# Reshaping a minibinder against a WG repeat protein from Pragia fontium

The surface covered by this binder combined an exposed strand edge near the target's N-terminus, a neighbouring hydrophobic patch, and another strand bordered by charged residues. It belonged to the WG containing repeat-containing protein of *Pragia fontium*.

Target sequence: MELTTLVNCAQRDEKGKLHFSPQLLKKADYSEGMTDIYMDKSAYYVKPDGRALEVIIFDNGPDGFAEGLVRSRVNGKIGYFNRRFEQVIPADYDFGWSFENGRALVCSGCQPQPDGEHTAMVGGLWGYIDKQGKPLAPFKPR

Starting minibinder, 75 residues: MSEMYVIIFKGEKKDIFKLLSEVKKLLKNPRLIELAKYAVDLAKHKREIILAFENEKEFKEFLKKVEEVLKRLKQ

In silico complex, binder last:
């Protein structure tokens, strides 16, 4: 087993986006087309060219691609990105679930509230969106 | 804007899993325990785990336990 430590291996730009050092990018394994880097409450998927996409850590690991899309937090909001790290659904939601059966449940104006070991999202307007981000019906209070 | 610190684990899944499981038992900082928990779960599926820290104290704390466990496993 090999252990490597790197210091000064990323910087945040003026917009808060992480830029990983060439040393880290060269060391990482890209066997599935990207590597993943884990930190407190979030993870980053990173491509060999240095493009990185922040994803949340949910349950027992990083949020994965579901039906070709993954959630990413952009300026505190949730949007959905494809495997090329292209934004498919704008980051307009305070929370959103992974896609299942062609739809995802999202909310605007909802807030996190502790509920034992879990965090519940309470309040706001909720509704399903399709994989292009179109509401399936008008959003409603929950 | 803080400097970032990284620990990269490469090797056999079972070896990484064993190491991180023991490290998790030694940690006392809840933030580090949670990170180690995720890292242990990842080791079930991955031969490379990259952990990043924005806090130097937390990085050194985690690394110290890693080195402590590695020393024990060589005995």
């Amino acid at each position: 087993m090999e252990l490597t430590t790197l210091v000064n291996c990323a910087q945040r730009d003026e917009k808060g986006k992480l830029h990983f050092s060439p040393q880290l990018l060269k060391k990482a394994d890209y066997s599935e087309g990207m590597t993943d880097i884990y930190m407190d409450k979030s993870a980053y998927y990173v491509k060999p060219d240095g493009r990185a996409l922040e994803v949340i850590i949910f349950d027992n690991g990083p949020d994965g691609f579901a039906e070709g899309l993954v959630r990413s937090r952009v300026n505190g909001k949730i949007g959905y990105f494809n495997r090329r790290f292209e934004q498919v659904i704008p980051a307009d939601y305070d929370f959103g679930w992974s896609f299942e059966n062609g739809r995802a449940l999202v909310c605007s104006g909802c807030q996190p509230q502790p509920d034992g070991e879990h965090t519940a999202m309470v309040g706001g307007l909720w509704g399903y969106i399709d994989k292009q981000g179109k509401p399936l019906a008008p959003f409603k209070p929950r | 804007m803080s400097e970032m610190y990284v620990i990269i684990f490469k090797g056999e899944k079972k070896d990484i899993f064993k190491l991180l499981s023991e490290v998790k038992k030694l940690l006392k900082n809840p933030r580090l325990i949670e990170l180690a928990k995720y890292a242990v779960d990842l080791a079930k599926h991955k031969r490379e785990i990259i952990l990043a820290f924005e806090n130097e104290k937390e990085f050194k704390e985690f690394l110290k336990k890693v080195e402590e466990v590695l020393k024990r496993l060589k005995q």

The binder's first strand paired with the target's backbone along Glu2, Thr4 and Leu6, and its second strand paired at target Tyr38. Each round altered the baseline, meaning the best design so far. All structures and binding effects here were predicted by computation, and none was measured.

## Round 1: glutamate 34 to glutamine

Glu34, in the binder's second helix, formed a salt bridge with target Lys41 but lay near the like-charged Asp40. Applied to the baseline, glutamine was predicted to be binding-neutral. Gln34 only grazed target Asn60, so losing attraction and repulsion together may have evened out. The baseline stayed.

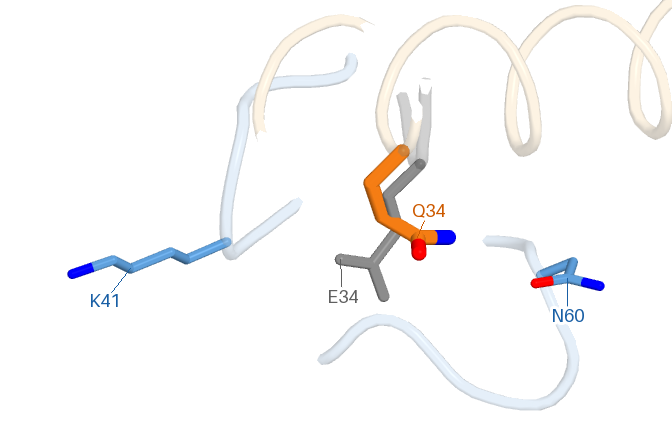
Glutamate 34 (gray) to glutamine (orange), with target Lys41 and Asn60 in blue. Only one of the repeated predictions is pictured each time, with dashes for its possible hydrogen bonds; the text goes by what most predictions agree on, which may be fewer bonds.

## Round 2: methionine 4 to glycine, isoleucine 16 to leucine

The binder's loop residue Met4 rested against target Cys9, Ala10, Leu18 and Met39, while Ile16 in its first helix touched target Met1. Predicted affinity after both changes was about the same, and neither was kept.

Gly4 gave up the side-chain contacts but added backbone hydrogen bonding to target Ala10, which perhaps compensated. Leu16 still reached target Met1.

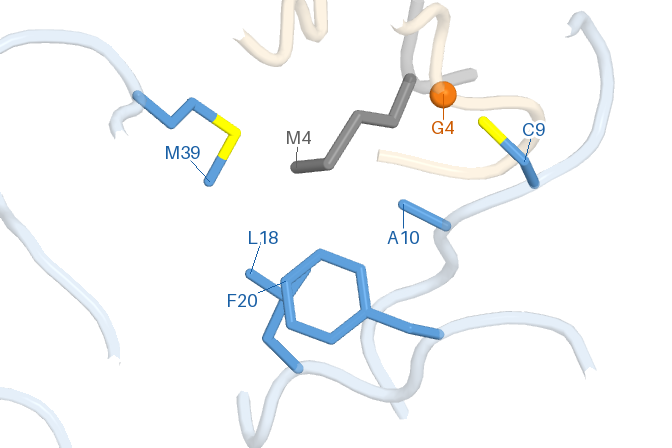
Methionine 4 to glycine, with target Cys9, Ala10, Leu18 and Met39.

## Round 3: arginine 31 to isoleucine, glutamate 48 to aspartate

Binder Arg31, in the second helix, formed a salt bridge with target Asp40. Glu48, on the second strand, touched target Ala28 and hydrogen-bonded to Thr35 and the Asp29 backbone. With both replaced, the variant roughly matched the baseline as a predicted binder and was set aside.

Ile31 touched target Asp40 without the bridge. The shorter Asp48 kept the backbone bond but lost target Thr35 and sat near Asp29's negative charge, apparently at little net cost.

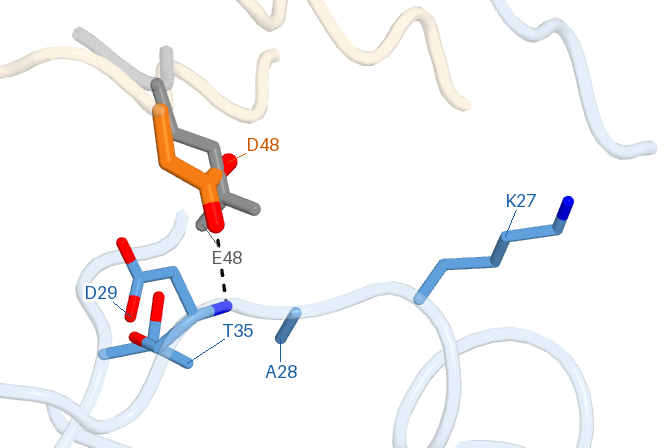
Glutamate 48 to aspartate, with target Ala28, Asp29 and Thr35.

## Round 4: leucine 19 to phenylalanine, glutamate 54 to arginine

Leu19, in the binder's first helix, contacted target Met1. Binder Glu54, in a loop, paired with target Arg12 and leaned on Met39. This variant's modelled grip was looser than before, and it was dropped.

Phe19 and Arg54 still touched target Met1 and Met39 respectively, but the salt bridge vanished. Charge reversal was a plausible cause, although the bulkier phenylalanine could have contributed.

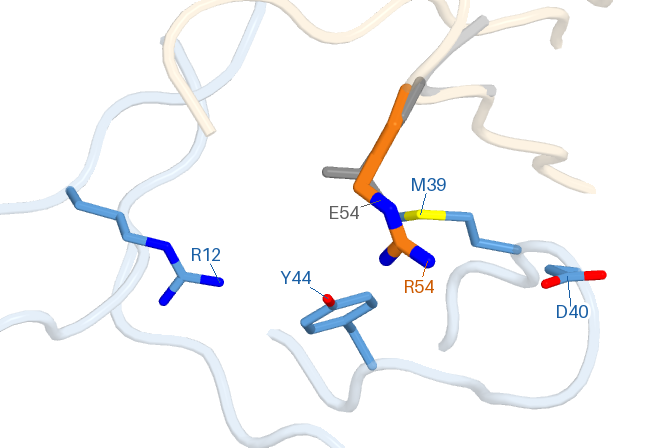
Glutamate 54 to arginine, with target Arg12, Met39 and Asp40.

## Round 5: leucine 42 to glutamate

Leu42, in the binder's second helix, lay against target Tyr38. Glutamate was computed to be neutral for binding and was not adopted. It hydrogen-bonded to that tyrosine but approached target Asp36, so repulsion may have offset the gain.

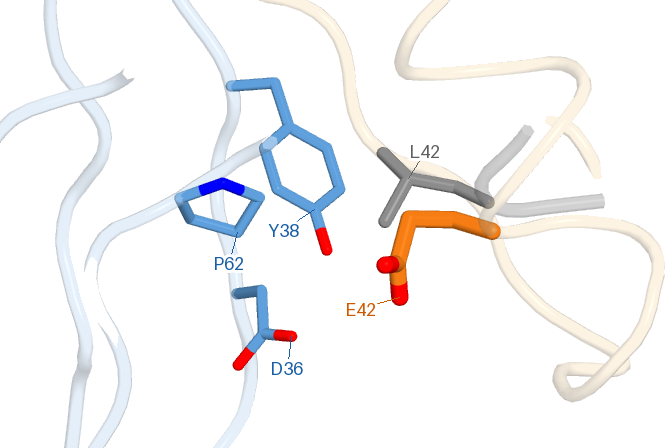
Leucine 42 to glutamate, with target Asp36, Tyr38 and Pro62.

## Round 6: arginine 31 to histidine

This change replaced only binder Arg31, the salt-bridge partner of target Asp40. Expected affinity was essentially unchanged, and arginine stayed. His31 made only glancing contact with the aspartate, suggesting that the bridge had contributed little.

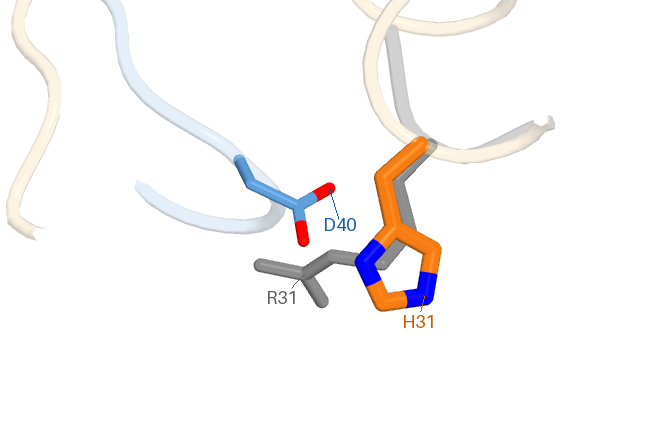
Arginine 31 to histidine, with target Asp40.

## Round 7: leucine 51 to isoleucine

Leu51, on the binder's second strand, merely brushed target Tyr38. With isoleucine there, variant and baseline were about evenly matched in predicted binding, so leucine remained. Ile51 was equally peripheral, which probably explained why moving the side chain's branch mattered so little.

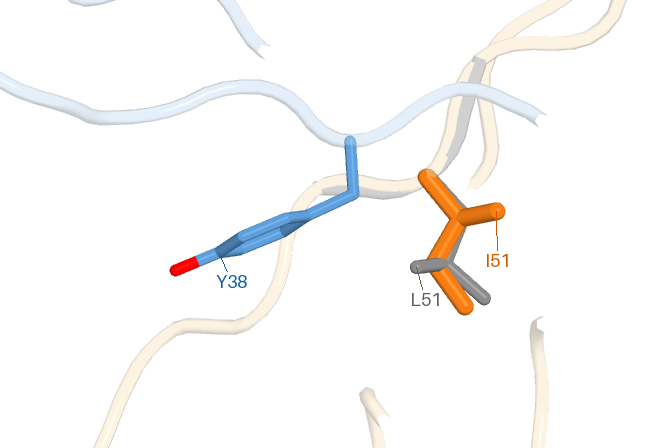
Leucine 51 to isoleucine, with target Tyr38.

## Round 8: glutamate 48 to leucine

Binder Glu48 hydrogen-bonded to target Thr35 and the Asp29 backbone. The leucine variant's computed grip was no tighter or looser to speak of, and the baseline stood.

Leu48 lost those bonds but still touched target Asp29, while binder Ile50 gained contact with target Leu24. Nonpolar contact may have made up for the polar losses.

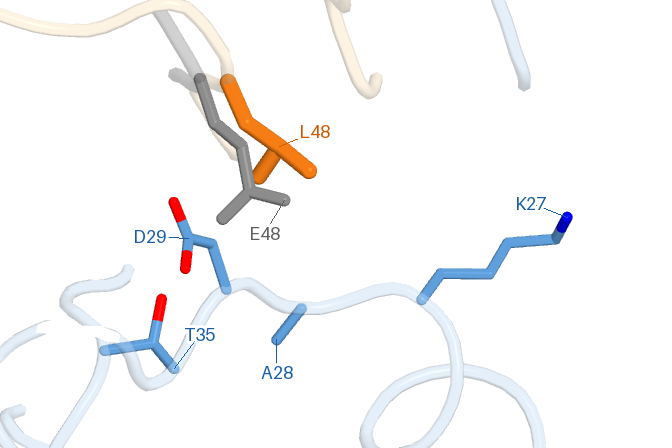
Glutamate 48 to leucine, with target Ala28, Asp29 and Thr35.

## Round 9: valine 6 to isoleucine, isoleucine 7 to tyrosine

On the binder's first strand, Val6 faced target Cys9 and Leu24, and Ile7 faced target Leu3 and Thr5. Together, the changes were predicted to disfavor binding strongly, and both were discarded.

The new residues kept the same partners, but binder Met4 lost its hold on target Cys9, and binder Val66 lost target Leu3. Extra bulk may have strained the fit around the paired strands, though neither change was tested alone.

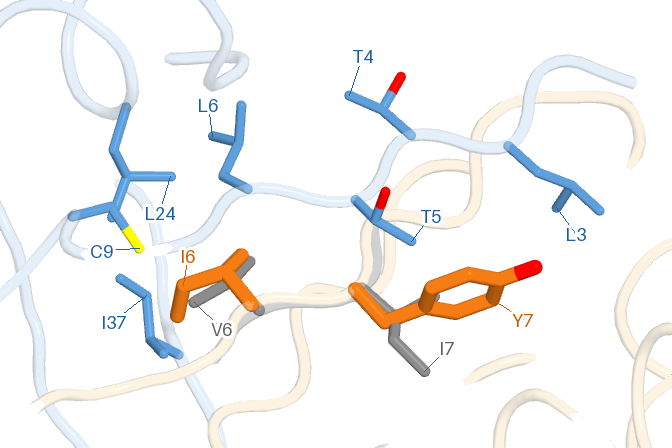
Valine 6 to isoleucine and isoleucine 7 to tyrosine, with target Leu3, Thr5, Cys9 and Leu24.

## Round 10: arginine 31 to tyrosine

An aromatic ring replaced binder Arg31, which had paired with target Asp40. Modelled affinity remained about level, and the change was not kept. Tyr31 lay against the aspartate, again suggesting that a positive charge was dispensable here.

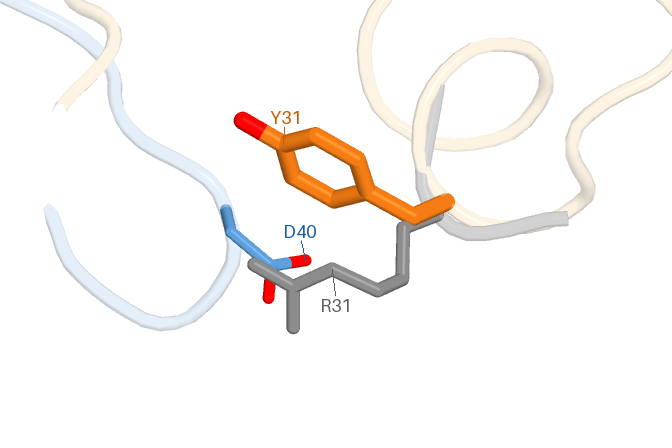
Arginine 31 to tyrosine, with target Asp40.

## Round 11: glutamate 34 to serine, leucine 70 to methionine

Binder Glu34 sat by target Asp40 and Lys41, while Leu70, in the binder's third helix, scarcely reached target Met1 and Leu3. With both changed, the variant was predicted to bind about as well as the baseline, which was retained.

Met70 settled against both of its target neighbours, whereas Ser34 had no lasting target contact. The effects may have cancelled, or both may have been small.

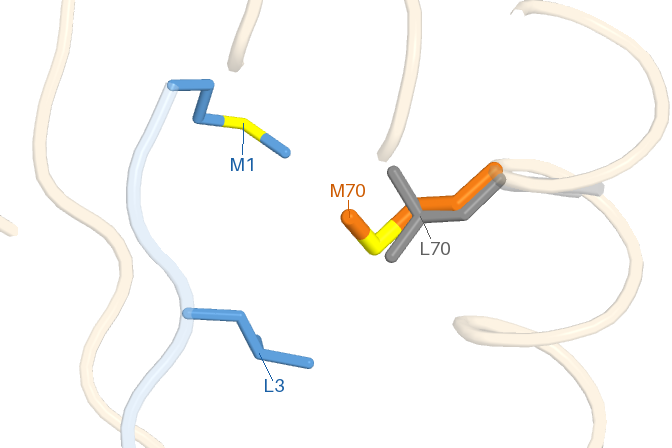
Leucine 70 to methionine, with target Met1 and Leu3.

## Round 12: lysine 46 to arginine

Lys46, in a binder loop, formed a salt bridge with target Asp36. The arginine variant's predicted grip was much as before, so lysine stayed. Arg46 preserved the bridge, and either positive side chain seemed to serve.

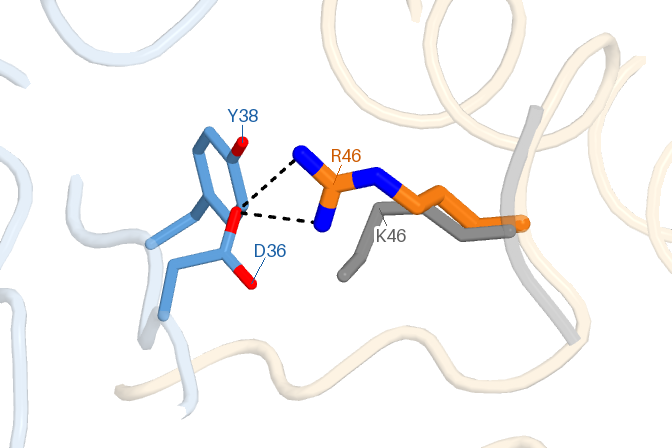
Lysine 46 to arginine, with target Asp36 and Tyr38.

## Round 13: isoleucine 16 to proline, lysine 46 to tyrosine

Binder Ile16 touched target Met1, and binder Lys46 paired with target Asp36. Applied to the baseline, these changes disfavored binding in the model and were rejected.

Pro16 kept its contact, but Tyr46 found no stable partner on the target. The lost salt bridge could have been responsible, as could proline, which lacks the backbone hydrogen that helices use for bonding.

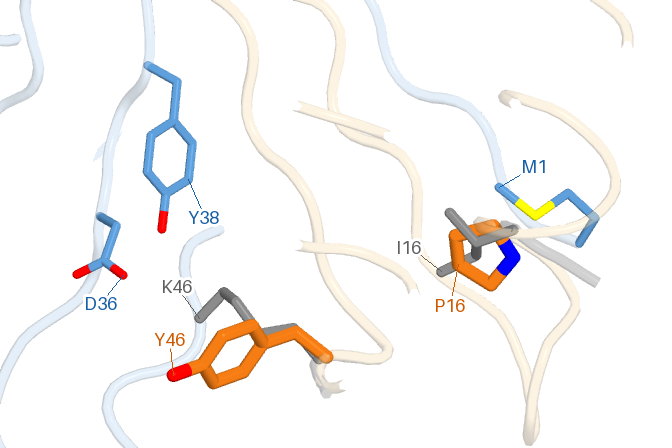
Isoleucine 16 to proline and lysine 46 to tyrosine, with target Met1, Asp36 and Tyr38.

## Round 14: valine 6 to alanine

Binder Val6 bonded through its backbone to target Leu6 and touched Cys9 and Leu24. Predicted affinity after the change to alanine improved, and this design became the baseline.

Ala6 kept the strand pairing and the contact with target Cys9 but released Leu24, which binder Ile8 and Ile50 now reached. Binder Lys10 also came against target Lys27. The smaller side chain probably let its neighbours settle closer.

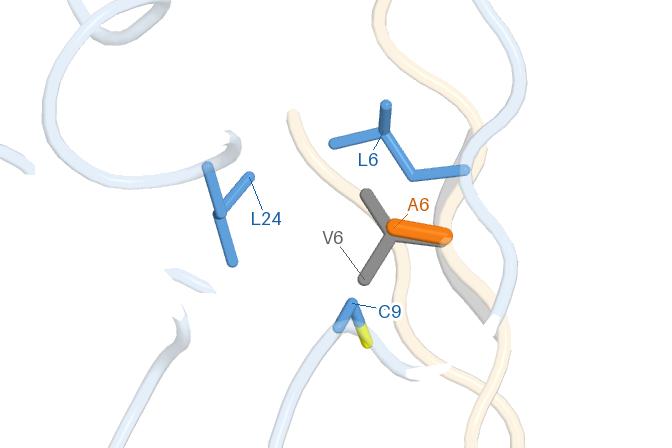
Valine 6 to alanine, with target Leu6, Cys9 and Leu24.

## Round 15: tyrosine 5 to methionine, alanine 52 to tryptophan

Tyr5, on the binder's first strand, touched target Val7. Ala52, on its second, bonded to the backbone of target Tyr38 and touched Met39. Against this variant, the baseline was by far the better predicted binder, and it stayed.

Met5 still met target Val7. Trp52 reached into the target's hydrophobic patch, including Phe20, Leu24 and Ile37, but lost its backbone bond, and binder Ile8 lost target Leu24. The large ring may have wedged the interface apart despite its added contacts, although the change at position 5 could have shared the blame.

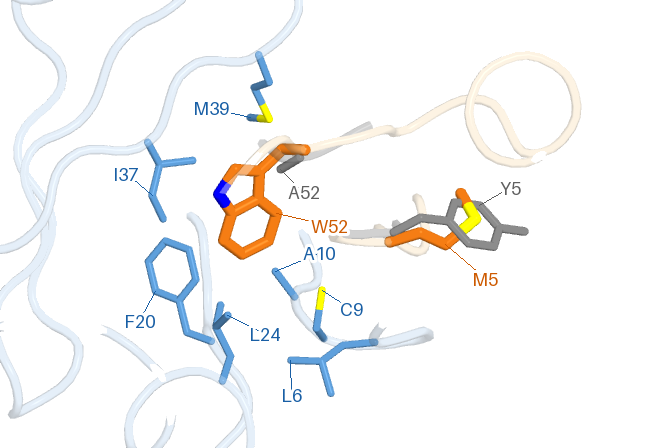
Alanine 52 to tryptophan and tyrosine 5 to methionine, with target Phe20, Leu24, Ile37 and Met39.

## Round 16: methionine 4 to isoleucine, alanine 6 to valine

Binder Met4 now lay against target Ala10, Leu18 and Met39, and binder Ala6 against target Cys9. The variant's expected grip was far looser than before, and it was discarded.

Ile4 lost target Met39, while Val6 took target Leu24 back from binder Ile8. Undoing the alanine change likely explained part of the drop, and isoleucine may have added a poor fit in the loop.

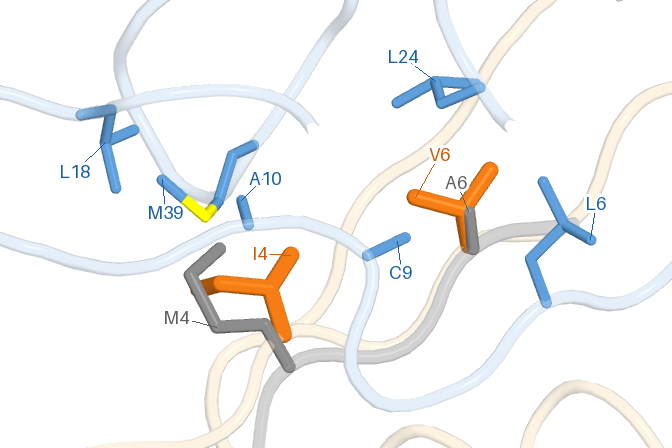
Methionine 4 to isoleucine and alanine 6 to valine, with target Cys9, Ala10, Leu24 and Met39.

## Round 17: glutamate 48 to glutamine

Binder Glu48 still contacted target Ala28, Asp29 and Thr35. Glutamine was predicted to be binding-neutral and was not carried forward. Gln48 bonded to the backbone of target Lys27 and Asp29, while binder Lys10 let go of Lys27, so interactions seemed merely to have been traded.

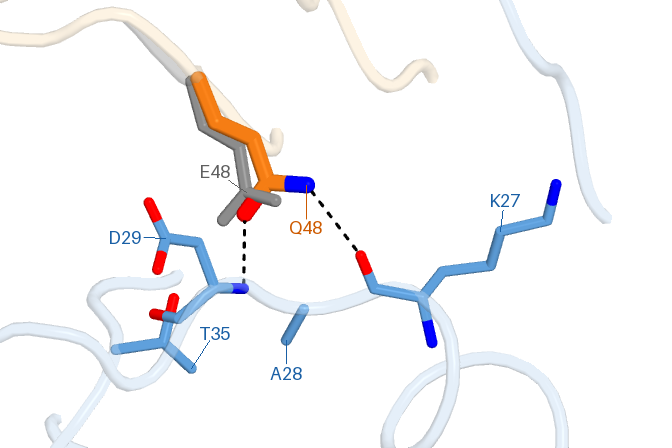
Glutamate 48 to glutamine, with target Lys27, Asp29 and Thr35.

## Round 18: methionine 4 to threonine, arginine 31 to aspartate

Binder Met4 touched target Ala10, Leu18 and Met39, and binder Arg31 paired with target Asp40. Computed affinity after these changes improved, and both entered the baseline.

Thr4 gave up target Leu18 but hydrogen-bonded through its hydroxyl to the backbone of Cys9 and Ala10. Asp31 formed a salt bridge with target Lys41 instead. Better anchoring of the loop, the new charge pair, or both could have produced the gain.

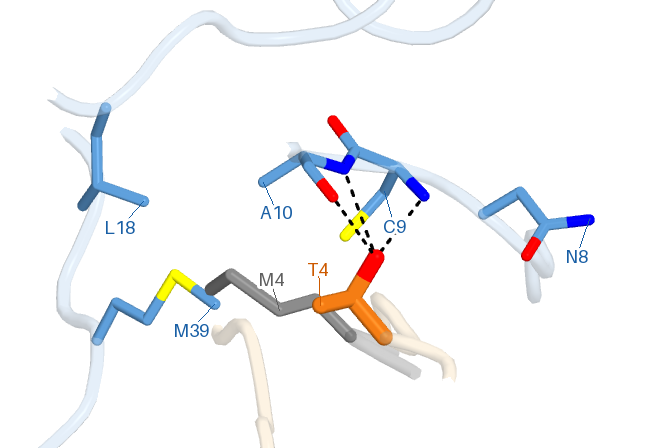
Methionine 4 to threonine, with target Asn8, Cys9, Ala10 and Met39.

## The resulting design

Best overall sequence: MSETYAIIFKGEKKDIFKLLSEVKKLLKNPDLIELAKYAVDLAKHKREIILAFENEKEFKEFLKKVEEVLKRLKQ

This design carried methionine 4 to threonine, valine 6 to alanine and arginine 31 to aspartate. It was predicted to bind far better than the start, and its interface was modelled with confidence.

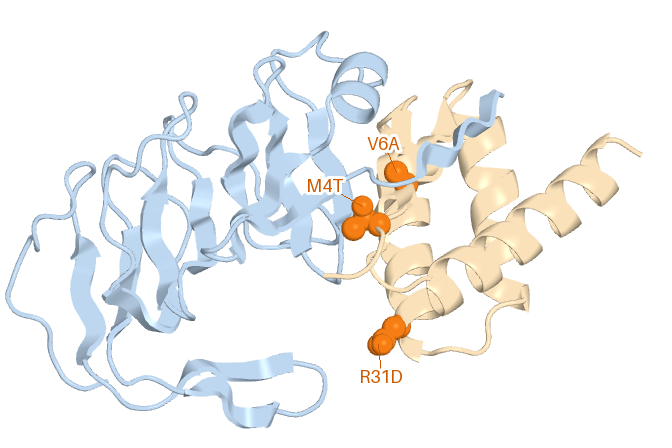
The final complex, with the target pale blue, the binder pale orange and the changed side chains as orange spheres.

## What this target wanted from a binder

The predictions favored close backbone pairing, with binder positions 6, 8 and 10 along the target's N-terminal strand and positions 50 and 52 at target Tyr38. Alanine at 6 was the only gain traced to a single change. Around it, the favored design kept a small Ala52, set Ile8 against target Leu24, and covered target Met1, Leu3 and Thr5 with hydrophobic side chains.

At the edges, the predictions favored binder Thr4 together with Asp31, and designs that retained a positive residue at 46 for target Asp36 and glutamate at 54 for target Arg12. Binder positions 34, 42, 48 and 51 tolerated the replacements tried, as did 31.

The combinations to avoid were those that enlarged binder positions 6 and 7, put tryptophan at 52, or paired isoleucine at 4 with valine at 6, all of which brought large predicted losses. Those that removed the salt bridges at 46 or 54 also fared worse, though proline at 16 and phenylalanine at 19 remained possible causes.